# Side-chain swaps in an antibody Fv modelled against a glycosyltransferase

The target is a glycosyltransferase from *Ligilactobacillus salivarius*, possibly a single domain of it.

Target sequence: MLPGIGEKDKLLCIIGSLTEQKNYFFMLEVMENLPDNYHLLCLGEGPLKQEIMNKIQQKKLQKKVHLLGFRKDVARVLKTIDVLVIPSLWEGFGLIAVEAMASQTPVIVSDVPGLAEVVGEAGVKCSVNDVEKFVQAIKKVVSDSEYSHKLTKLSEKQASKYDIRKMTENYLRLYKHLLE

Starting Fv, numbered sequentially along each chain: VH: DVQLQESGPSLVKPSQTLSLTCSVTGDSITRDNWSWIRKFPGNRLEYMGYVNPFGEAGYNPSLKSRISITRDTSKNQYYLDLNSVTTEDTATYYCANPLYGYWGQGTLVTVSA VL: DIVLTQSPATLSVTPGNSVSLSCRASQSIGSFLHWYQQKSHESPRLLIKFANRLESGIPSRFSGSGSGTDFTLSINSVETEDFGMYFCQQLRTLISTFGGGTKLEIK

Predicted complex (target, then binder):
Amino acid sequence: MLPGIGEKDKLLCIIGSLTEQKNYFFMLEVMENLPDNYHLLCLGEGPLKQEIMNKIQQKKLQKKVHLLGFRKDVARVLKTIDVLVIPSLWEGFGLIAVEAMASQTPVIVSDVPGLAEVVGEAGVKCSVNDVEKFVQAIKKVVSDSEYSHKLTKLSEKQASKYDIRKMTENYLRLYKHLLE
Amino acid sequence: DVQLQESGPSLVKPSQTLSLTCSVTGDSITRDNWSWIRKFPGNRLEYMGYVNPFGEAGYNPSLKSRISITRDTSKNQYYLDLNSVTTEDTATYYCANPLYGYWGQGTLVTVSA
Amino acid sequence: DIVLTQSPATLSVTPGNSVSLSCRASQSIGSFLHWYQQKSHESPRLLIKFANRLESGIPSRFSGSGSGTDFTLSINSVETEDFGMYFCQQLRTLISTFGGGTKLEIK
Repeated sequence: MLPGIGEKDKLLCIIGSLTEQKNYFFMLEVMENLPDNYHLLCLGEGPLKQEIMNKIQQKKLQKKVHLLGFRKDVARVLKTIDVLVIPSLWEGFGLIAVEAMASQTPVIVSDVPGLAEVVGEAGVKCSVNDVEKFVQAIKKVVSDSEYSHKLTKLSEKQASKYDIRKMTENYLRLYKHLLE
Repeated sequence: DVQLQESGPSLVKPSQTLSLTCSVTGDSITRDNWSWIRKFPGNRLEYMGYVNPFGEAGYNPSLKSRISITRDTSKNQYYLDLNSVTTEDTATYYCANPLYGYWGQGTLVTVSA
Repeated sequence: DIVLTQSPATLSVTPGNSVSLSCRASQSIGSFLHWYQQKSHESPRLLIKFANRLESGIPSRFSGSGSGTDFTLSINSVETEDFGMYFCQQLRTLISTFGGGTKLEIK
């Protein structure tokens, strides 16, 4: 368990390099519009780290947004969070979405080519940079257990198309490339 | 640095299969989609297809059953096979990931008797 | 199929002047459009990603604008190295399409 986070808090996660592509600044805007018991776990390293830290302070989000750096235990993190958010401006394929679906973790994604097809009906798709739609989707997924359960059942079916034994290895290679 | 390099024949006879190899260095072909794109005489570009991180391919409908894109992850290579070629398939062939601006040098393939 | 129509087909310009190149999509593609430059005997070079995002290492005299169906590439104060072909590419679909190109040539 992370320090300062209670059992009734809601855990959101964004996983990926701290780059323009992964759209961390947009997620900060989303977090401003969510209740105080919502927390964002940011797993990654990258060139925008200092700028993101500065923006977190400017927006007074220090209690809600947590930069956790590179983590090897992504599969375990996925099983403990309420929802993975992939608000990327673009994605080639979106391997982390497959990992989350295989972990029975709900995903909310930007409606971009590649990623949209990977998640299919199992993922909640929102227009890129649509703060209101992401906020509404997050609240629904974390507060409506019947809806969340429906998504995780669809996720099992969607993820069964892939060789999940390779997903952790591919993910770690992505992180390692970003770290040199 | 990601680098792509095409290799294969520069001359193919009509009705035969055009086969090209793309060698990728600086990134793993298992992490993204990797594409074949060609440029015809007259500067028209055509997206031919891709292979995804799990080895599944998607193809331009105009090429239908003539095209096959495969890969070998142990060599970090992916391949183009274009069957039943005609002189209209004469073009410069690129392996690419255009989403990120990665392109090979291109290889001119001429189809003639 | 999403058809991209580029205009003009050829644009003649004196170095130092500014130009705009047009790309029109047959249906809305949001901001999923790239601009490429291709000089003779070279591979395409990515200039602008997703309509308006300048690619790293590209001079700031290049800019992109538009969304939906109408897109513009602008070059402020054209330099001699800018002459060549310019292509737009839509990325709204997994099987993407390219425009027919605009040739930028010296006047």

All structures and binding outcomes here come from computation, not experiment.

## 1. Light-chain Lys49Tyr

In the starting design, the first template, framework residue Lys49 grazes target Trp90. Per the model, Lys49Tyr probably leaves recognition intact. The tyrosine rests against Trp90 and hydrogen-bonds to target Glu20, but these contacts bring no clear benefit, and the template keeps lysine.

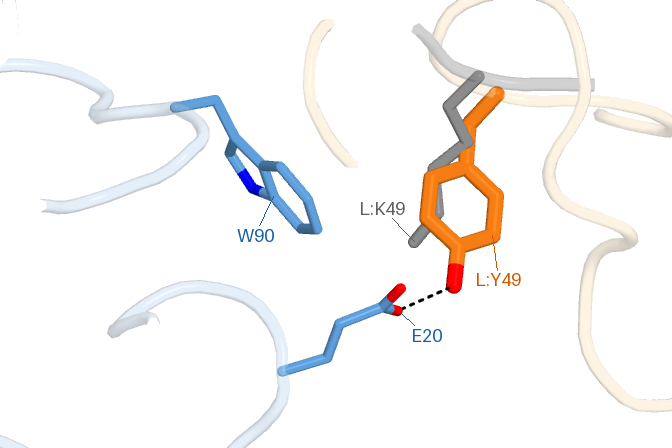
Light-chain Lys49Tyr with target Glu20 and Trp90; in close-ups the old side chain is gray, the new one orange and target residues blue. In every panel, a dashed line is a polar contact in that particular model; the text goes by what most predictions agree on, which may be fewer bonds.

## 2. Heavy-chain Ser28Gly

Ser28, in CDR-H1, has no stable contact with the target. With glycine in its place, the Fv is predicted to bind much as before. Glycine makes no contact either, suggesting that the serine hydroxyl contributes little here. The template is unchanged.

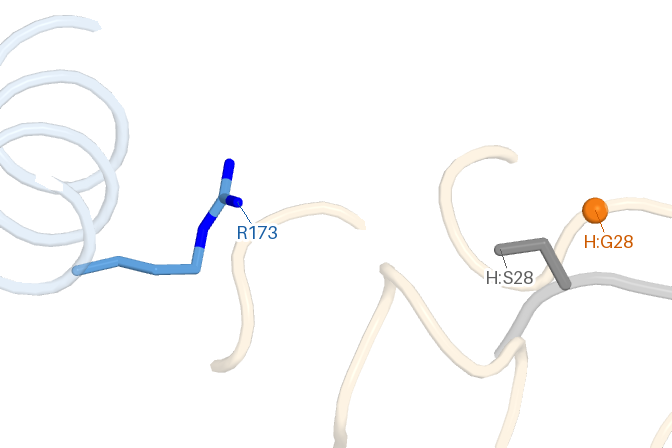
Heavy-chain Ser28Gly with target Arg173.

## 3. Light-chain Thr93Val

Thr93, in CDR-L3, lightly brushes target Pro113. Thr93Val is predicted to underperform the template and is dropped. Valine loses even that faint contact. Since the swap replaces a hydroxyl with a methyl group, polarity may help shape the loop, though the contacts do not settle this.

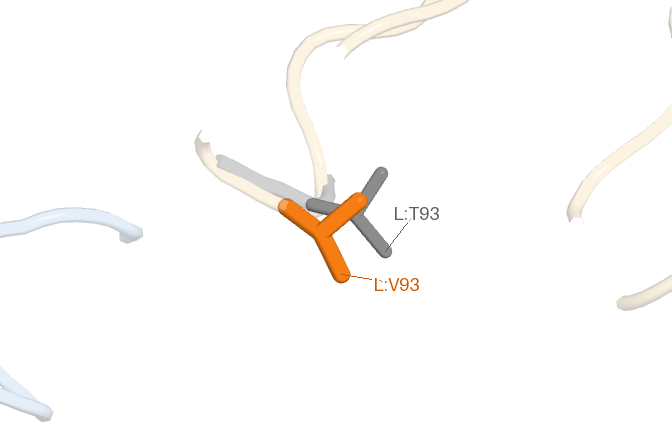
Light-chain Thr93Val, with no target residue near enough to draw.

## 4. Heavy-chain Ser28Glu

This swap gives Ser28, which lacks a steady partner, a longer, acidic side chain. The model suggests that recognition is about the same. Glutamate lies against target Arg173 and forms a salt bridge with it, but the cost of shedding water may cancel the attraction. Serine stays.

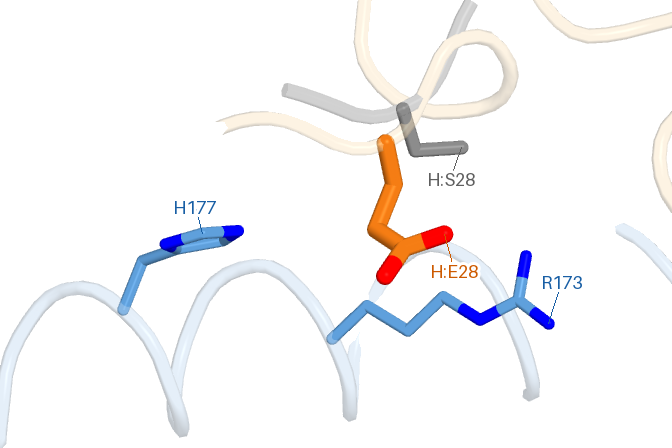
Heavy-chain Ser28Glu with target Arg173 and His177.

## 5. Light-chain Leu91Val

Leu91, in CDR-L3, makes only glancing contact with target Pro113. Once it is shortened to valine, the Fv is expected to bind about as tightly as before. Valine also just reaches Pro113, so the extra length seems unimportant. The template retains leucine.

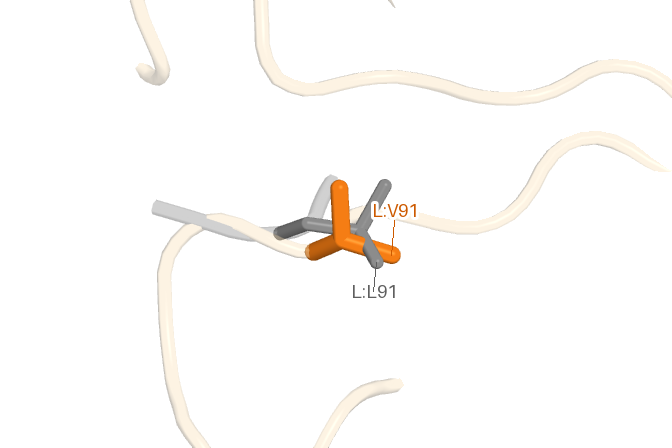
Light-chain Leu91Val, with no target residue within drawing range.

## 6. Heavy-chain Pro98Asn

Pro98, in CDR-H3, has no lasting contact with the target. Pro98Asn is predicted to outperform the template and replaces it.

Asparagine makes no steady contact either, but other residues change partners. Light-chain Arg53 now packs against target Trp90 and light-chain Arg92 against target Pro113, while heavy-chain Asn33 loses its hydrogen bond to the backbone of target Gly92. Removing proline's backbone constraint may let the Fv seat itself more favorably.

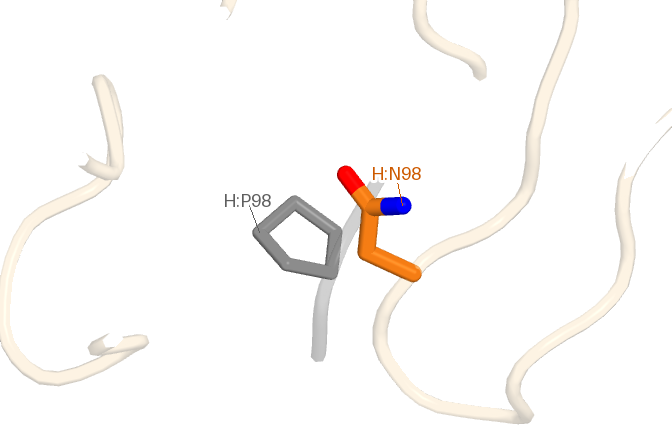
Heavy-chain Pro98Asn, with no target residue close enough to show.

## 7. Heavy-chain Tyr100Trp

In the new template, Tyr100 of CDR-H3 skims target Gln21 and Trp90. According to the model, Tyr100Trp probably impairs recognition severely, and it is discarded. Tryptophan skims the same residues, so the contacts leave the loss unexplained. The larger ring may fit poorly within the Fv itself.

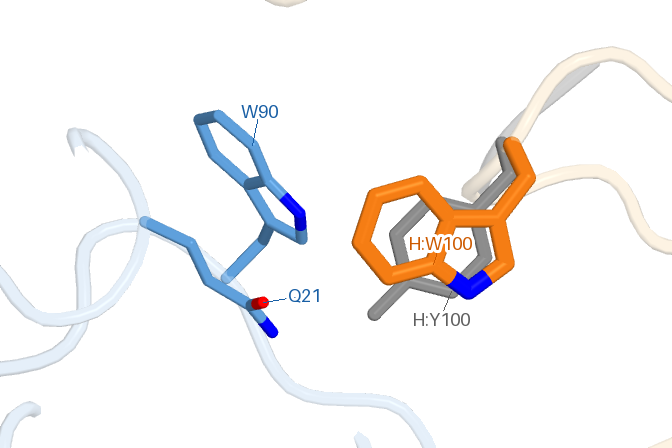
Heavy-chain Tyr100Trp with target Gln21 and Trp90, the old binder overlaid on the new pose.

## 8. Heavy-chain Phe54Thr

Phe54, in CDR-H2, nestles among target Phe93, Leu95, Val98, Tyr162 and Met167. With threonine there, predicted binding is looser, so phenylalanine stays. Threonine still meets Phe93, Tyr162 and Met167 but no longer reaches Leu95 or Val98. A small, polar side chain probably leaves this hydrophobic pocket underfilled.

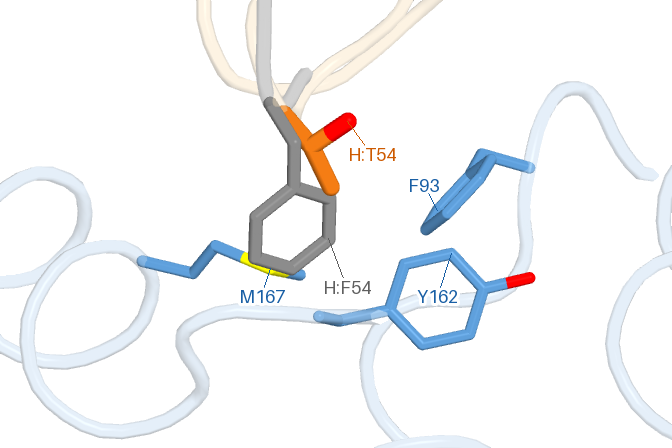
Heavy-chain Phe54Thr with target Phe93, Tyr162 and Met167, the old binder overlaid on the new pose.

## 9. Light-chain Leu94Asn

Leu94, in CDR-L3, lies against target Glu117. The Leu94Asn design falls short of the template in the prediction and is set aside. Asparagine gives up Glu117 and only grazes target Gly114. Leucine probably covers the nonpolar stem of the glutamate, something an amide does poorly.

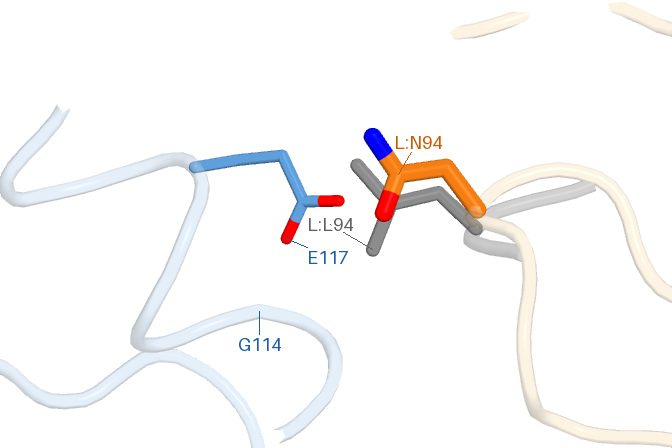
Light-chain Leu94Asn with target Gly114 and Glu117, the old binder overlaid on the new pose.

## 10. Light-chain Phe50Asp

Phe50, in CDR-L2, packs against target Trp90. Per the model, Phe50Asp probably damages recognition badly, and the template stands. The complex cannot be modelled reliably, so no new contacts can be assigned. Plausibly, a small charged group is a poor substitute for a ring against the tryptophan.

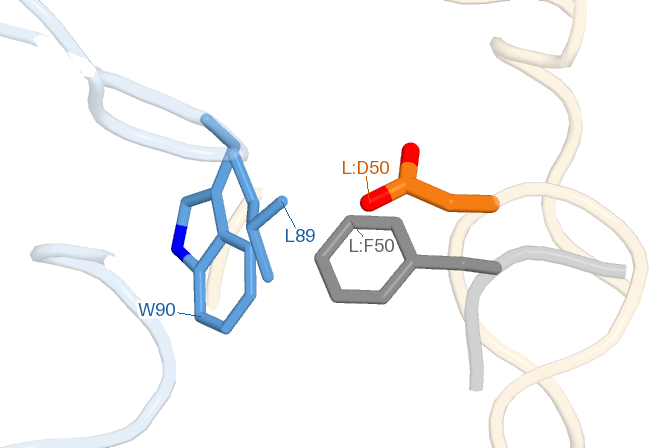
Light-chain Phe50Asp with target Leu89 and Trp90.

## 11. Heavy-chain Glu56Gln

Glu56, in CDR-H2, sits just within reach of target Lys161 and Tyr162. With glutamine in its place, the Fv is predicted to bind more tightly, and this design becomes the template.

Gln56 hydrogen-bonds to the Lys161 backbone and rests on Tyr162, while heavy-chain Arg31 gains packing against target Leu174. The amide can donate a hydrogen bond to a backbone carbonyl, which a carboxylate cannot, and this may explain the gain.

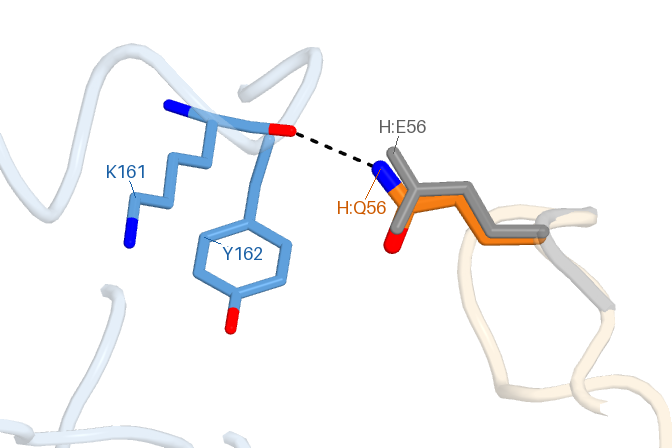
Heavy-chain Glu56Gln with target Lys161 and Tyr162, the old binder overlaid on the new pose.

## 12. Light-chain Arg53Asn

Arg53, in CDR-L2, forms a salt bridge with target Glu20 and leans on target Trp90. Arg53Asn is predicted to trail the template and is not kept. Asparagine holds neither partner, and heavy-chain Phe54 loses a contact with target Lys166. The site appears to need arginine's reach and positive charge.

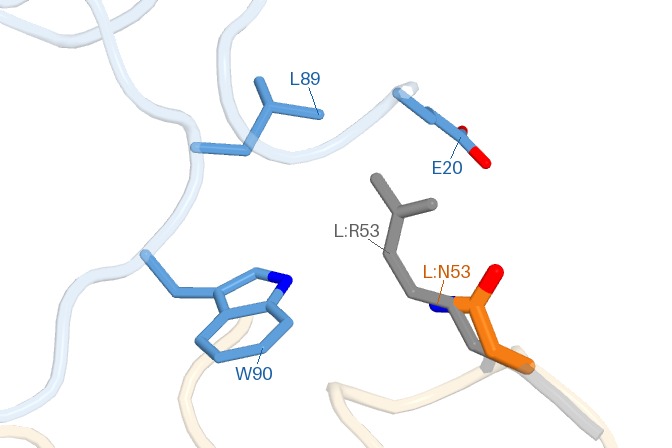
Light-chain Arg53Asn with target Glu20, Leu89 and Trp90.

## 13. Heavy-chain Arg31Tyr

Arg31, in CDR-H1, packs against target Leu174 and His177. The model indicates that Arg31Tyr probably enhances recognition, and the swap enters the template.

Tyrosine keeps both partners and adds target Leu95, Met167 and Arg173, although heavy-chain Phe54 loses its contact with target Lys166. The ring probably suits this partly hydrophobic surface, and it removes a positive charge from the vicinity of Arg173.

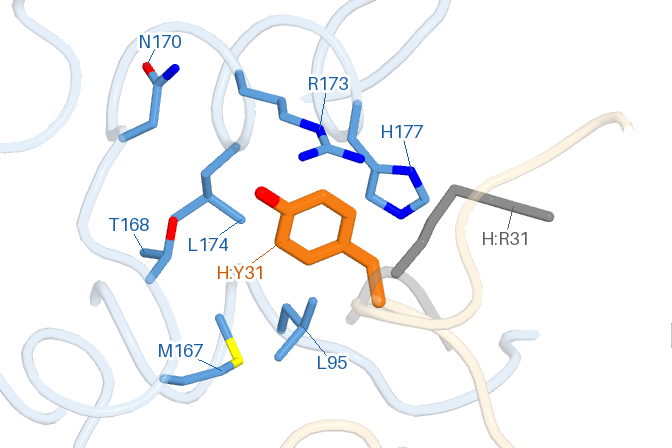
Heavy-chain Arg31Tyr with target Leu95, Met167, Thr168, Asn170, Arg173, Leu174 and His177.

## 14. Heavy-chain Gly101Asp

Gly101, in CDR-H3, makes no sustained contact with the target. With aspartate there, the Fv is expected to bind more loosely, so glycine stays. Aspartate finds no target partner, and the bond from heavy-chain Asn33 to the target Gly92 backbone, present again in the template, disappears. The added side chain may distort the loop.

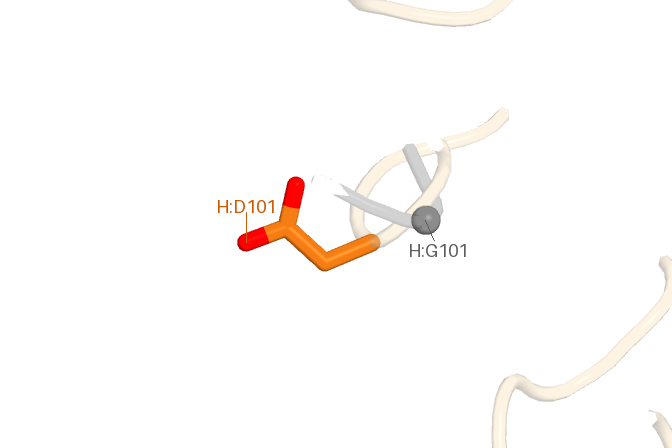
Heavy-chain Gly101Asp, with no target residue near enough to draw.

## 15. Light-chain Phe50Tyr

This swap adds a hydroxyl to Phe50, the ring lying against target Trp90. Phe50Tyr is predicted to roughly match the template, which remains unchanged. Tyrosine preserves the Trp90 contact, and heavy-chain Leu99 gains one with target Gly92. Taken with the aspartate design, this suggests that the ring is what matters.

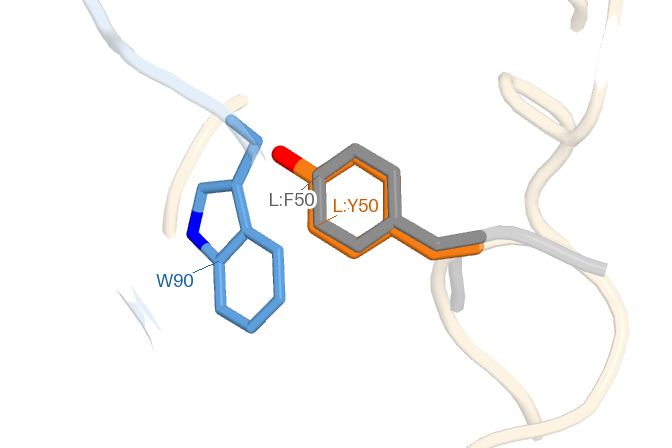
Light-chain Phe50Tyr with target Trp90.

## 16. Light-chain Arg92Ile

Arg92, in CDR-L3, forms a salt bridge with target Asp111 and packs against target Pro113. Per the model, Arg92Ile probably weakens recognition sharply, and it is not adopted.

Isoleucine keeps Pro113 but cannot pair with Asp111. Heavy-chain Tyr31 also loses target Met167, and heavy-chain Asn33 its bond to target Gly92. The salt bridge may therefore help orient the whole Fv.

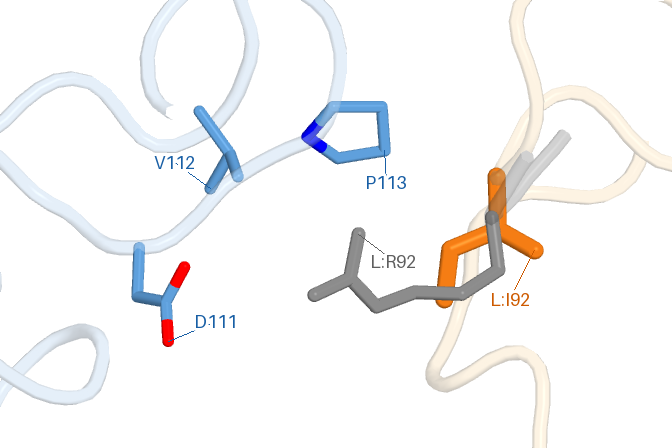
Light-chain Arg92Ile with target Asp111, Val112 and Pro113.

## The resulting design

The best design is design 13, which carries heavy-chain Pro98Asn, Glu56Gln and Arg31Tyr. Its interface is modelled with confidence, and its predicted binding is far better than that of the starting Fv.

Final sequence: VH: DVQLQESGPSLVKPSQTLSLTCSVTGDSITYDNWSWIRKFPGNRLEYMGYVNPFGQAGYNPSLKSRISITRDTSKNQYYLDLNSVTTEDTATYYCANNLYGYWGQGTLVTVSA VL: DIVLTQSPATLSVTPGNSVSLSCRASQSIGSFLHWYQQKSHESPRLLIKFANRLESGIPSRFSGSGSGTDFTLSINSVETEDFGMYFCQQLRTLISTFGGGTKLEIK

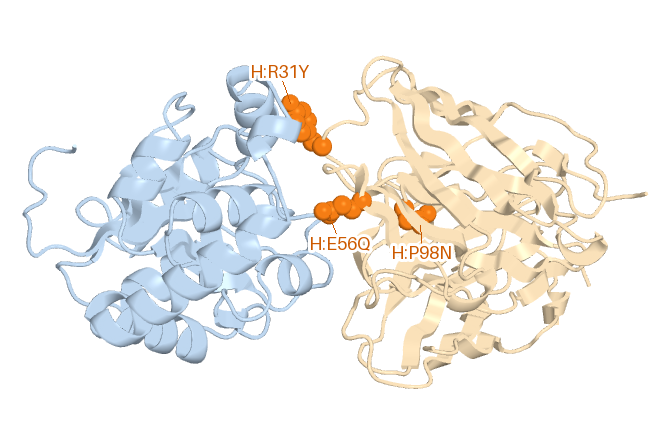
The final complex, with the target pale blue, the binder pale orange and the side chains that differ from the start as orange spheres.

## What the predictions favor

On the heavy chain, the predictions favor aromatic rings at positions 31 and 54, covering the hydrophobic target surface around Leu95 and Met167. At position 56 they prefer a neutral amide to an acid, beside target Lys161 and Tyr162. In CDR-H3 they favor asparagine over proline at 98, with Tyr100 and Gly101 left alone, although these residues make little direct contact.

On the light chain, they favor phenylalanine or tyrosine at position 50 against target Trp90, arginines at 53 and 92 for target Glu20 and Asp111, and leucine at 94 against target Glu117. Heavy-chain 28 and light-chain 49 and 91 tolerate the swaps tried, but even added polar contacts at 28 and 49 bring no clear predicted gain.

The models argue against small polar or charged residues at the packing positions, removal of either light-chain arginine, valine for light-chain Thr93, and added bulk or charge at heavy-chain 100 and 101.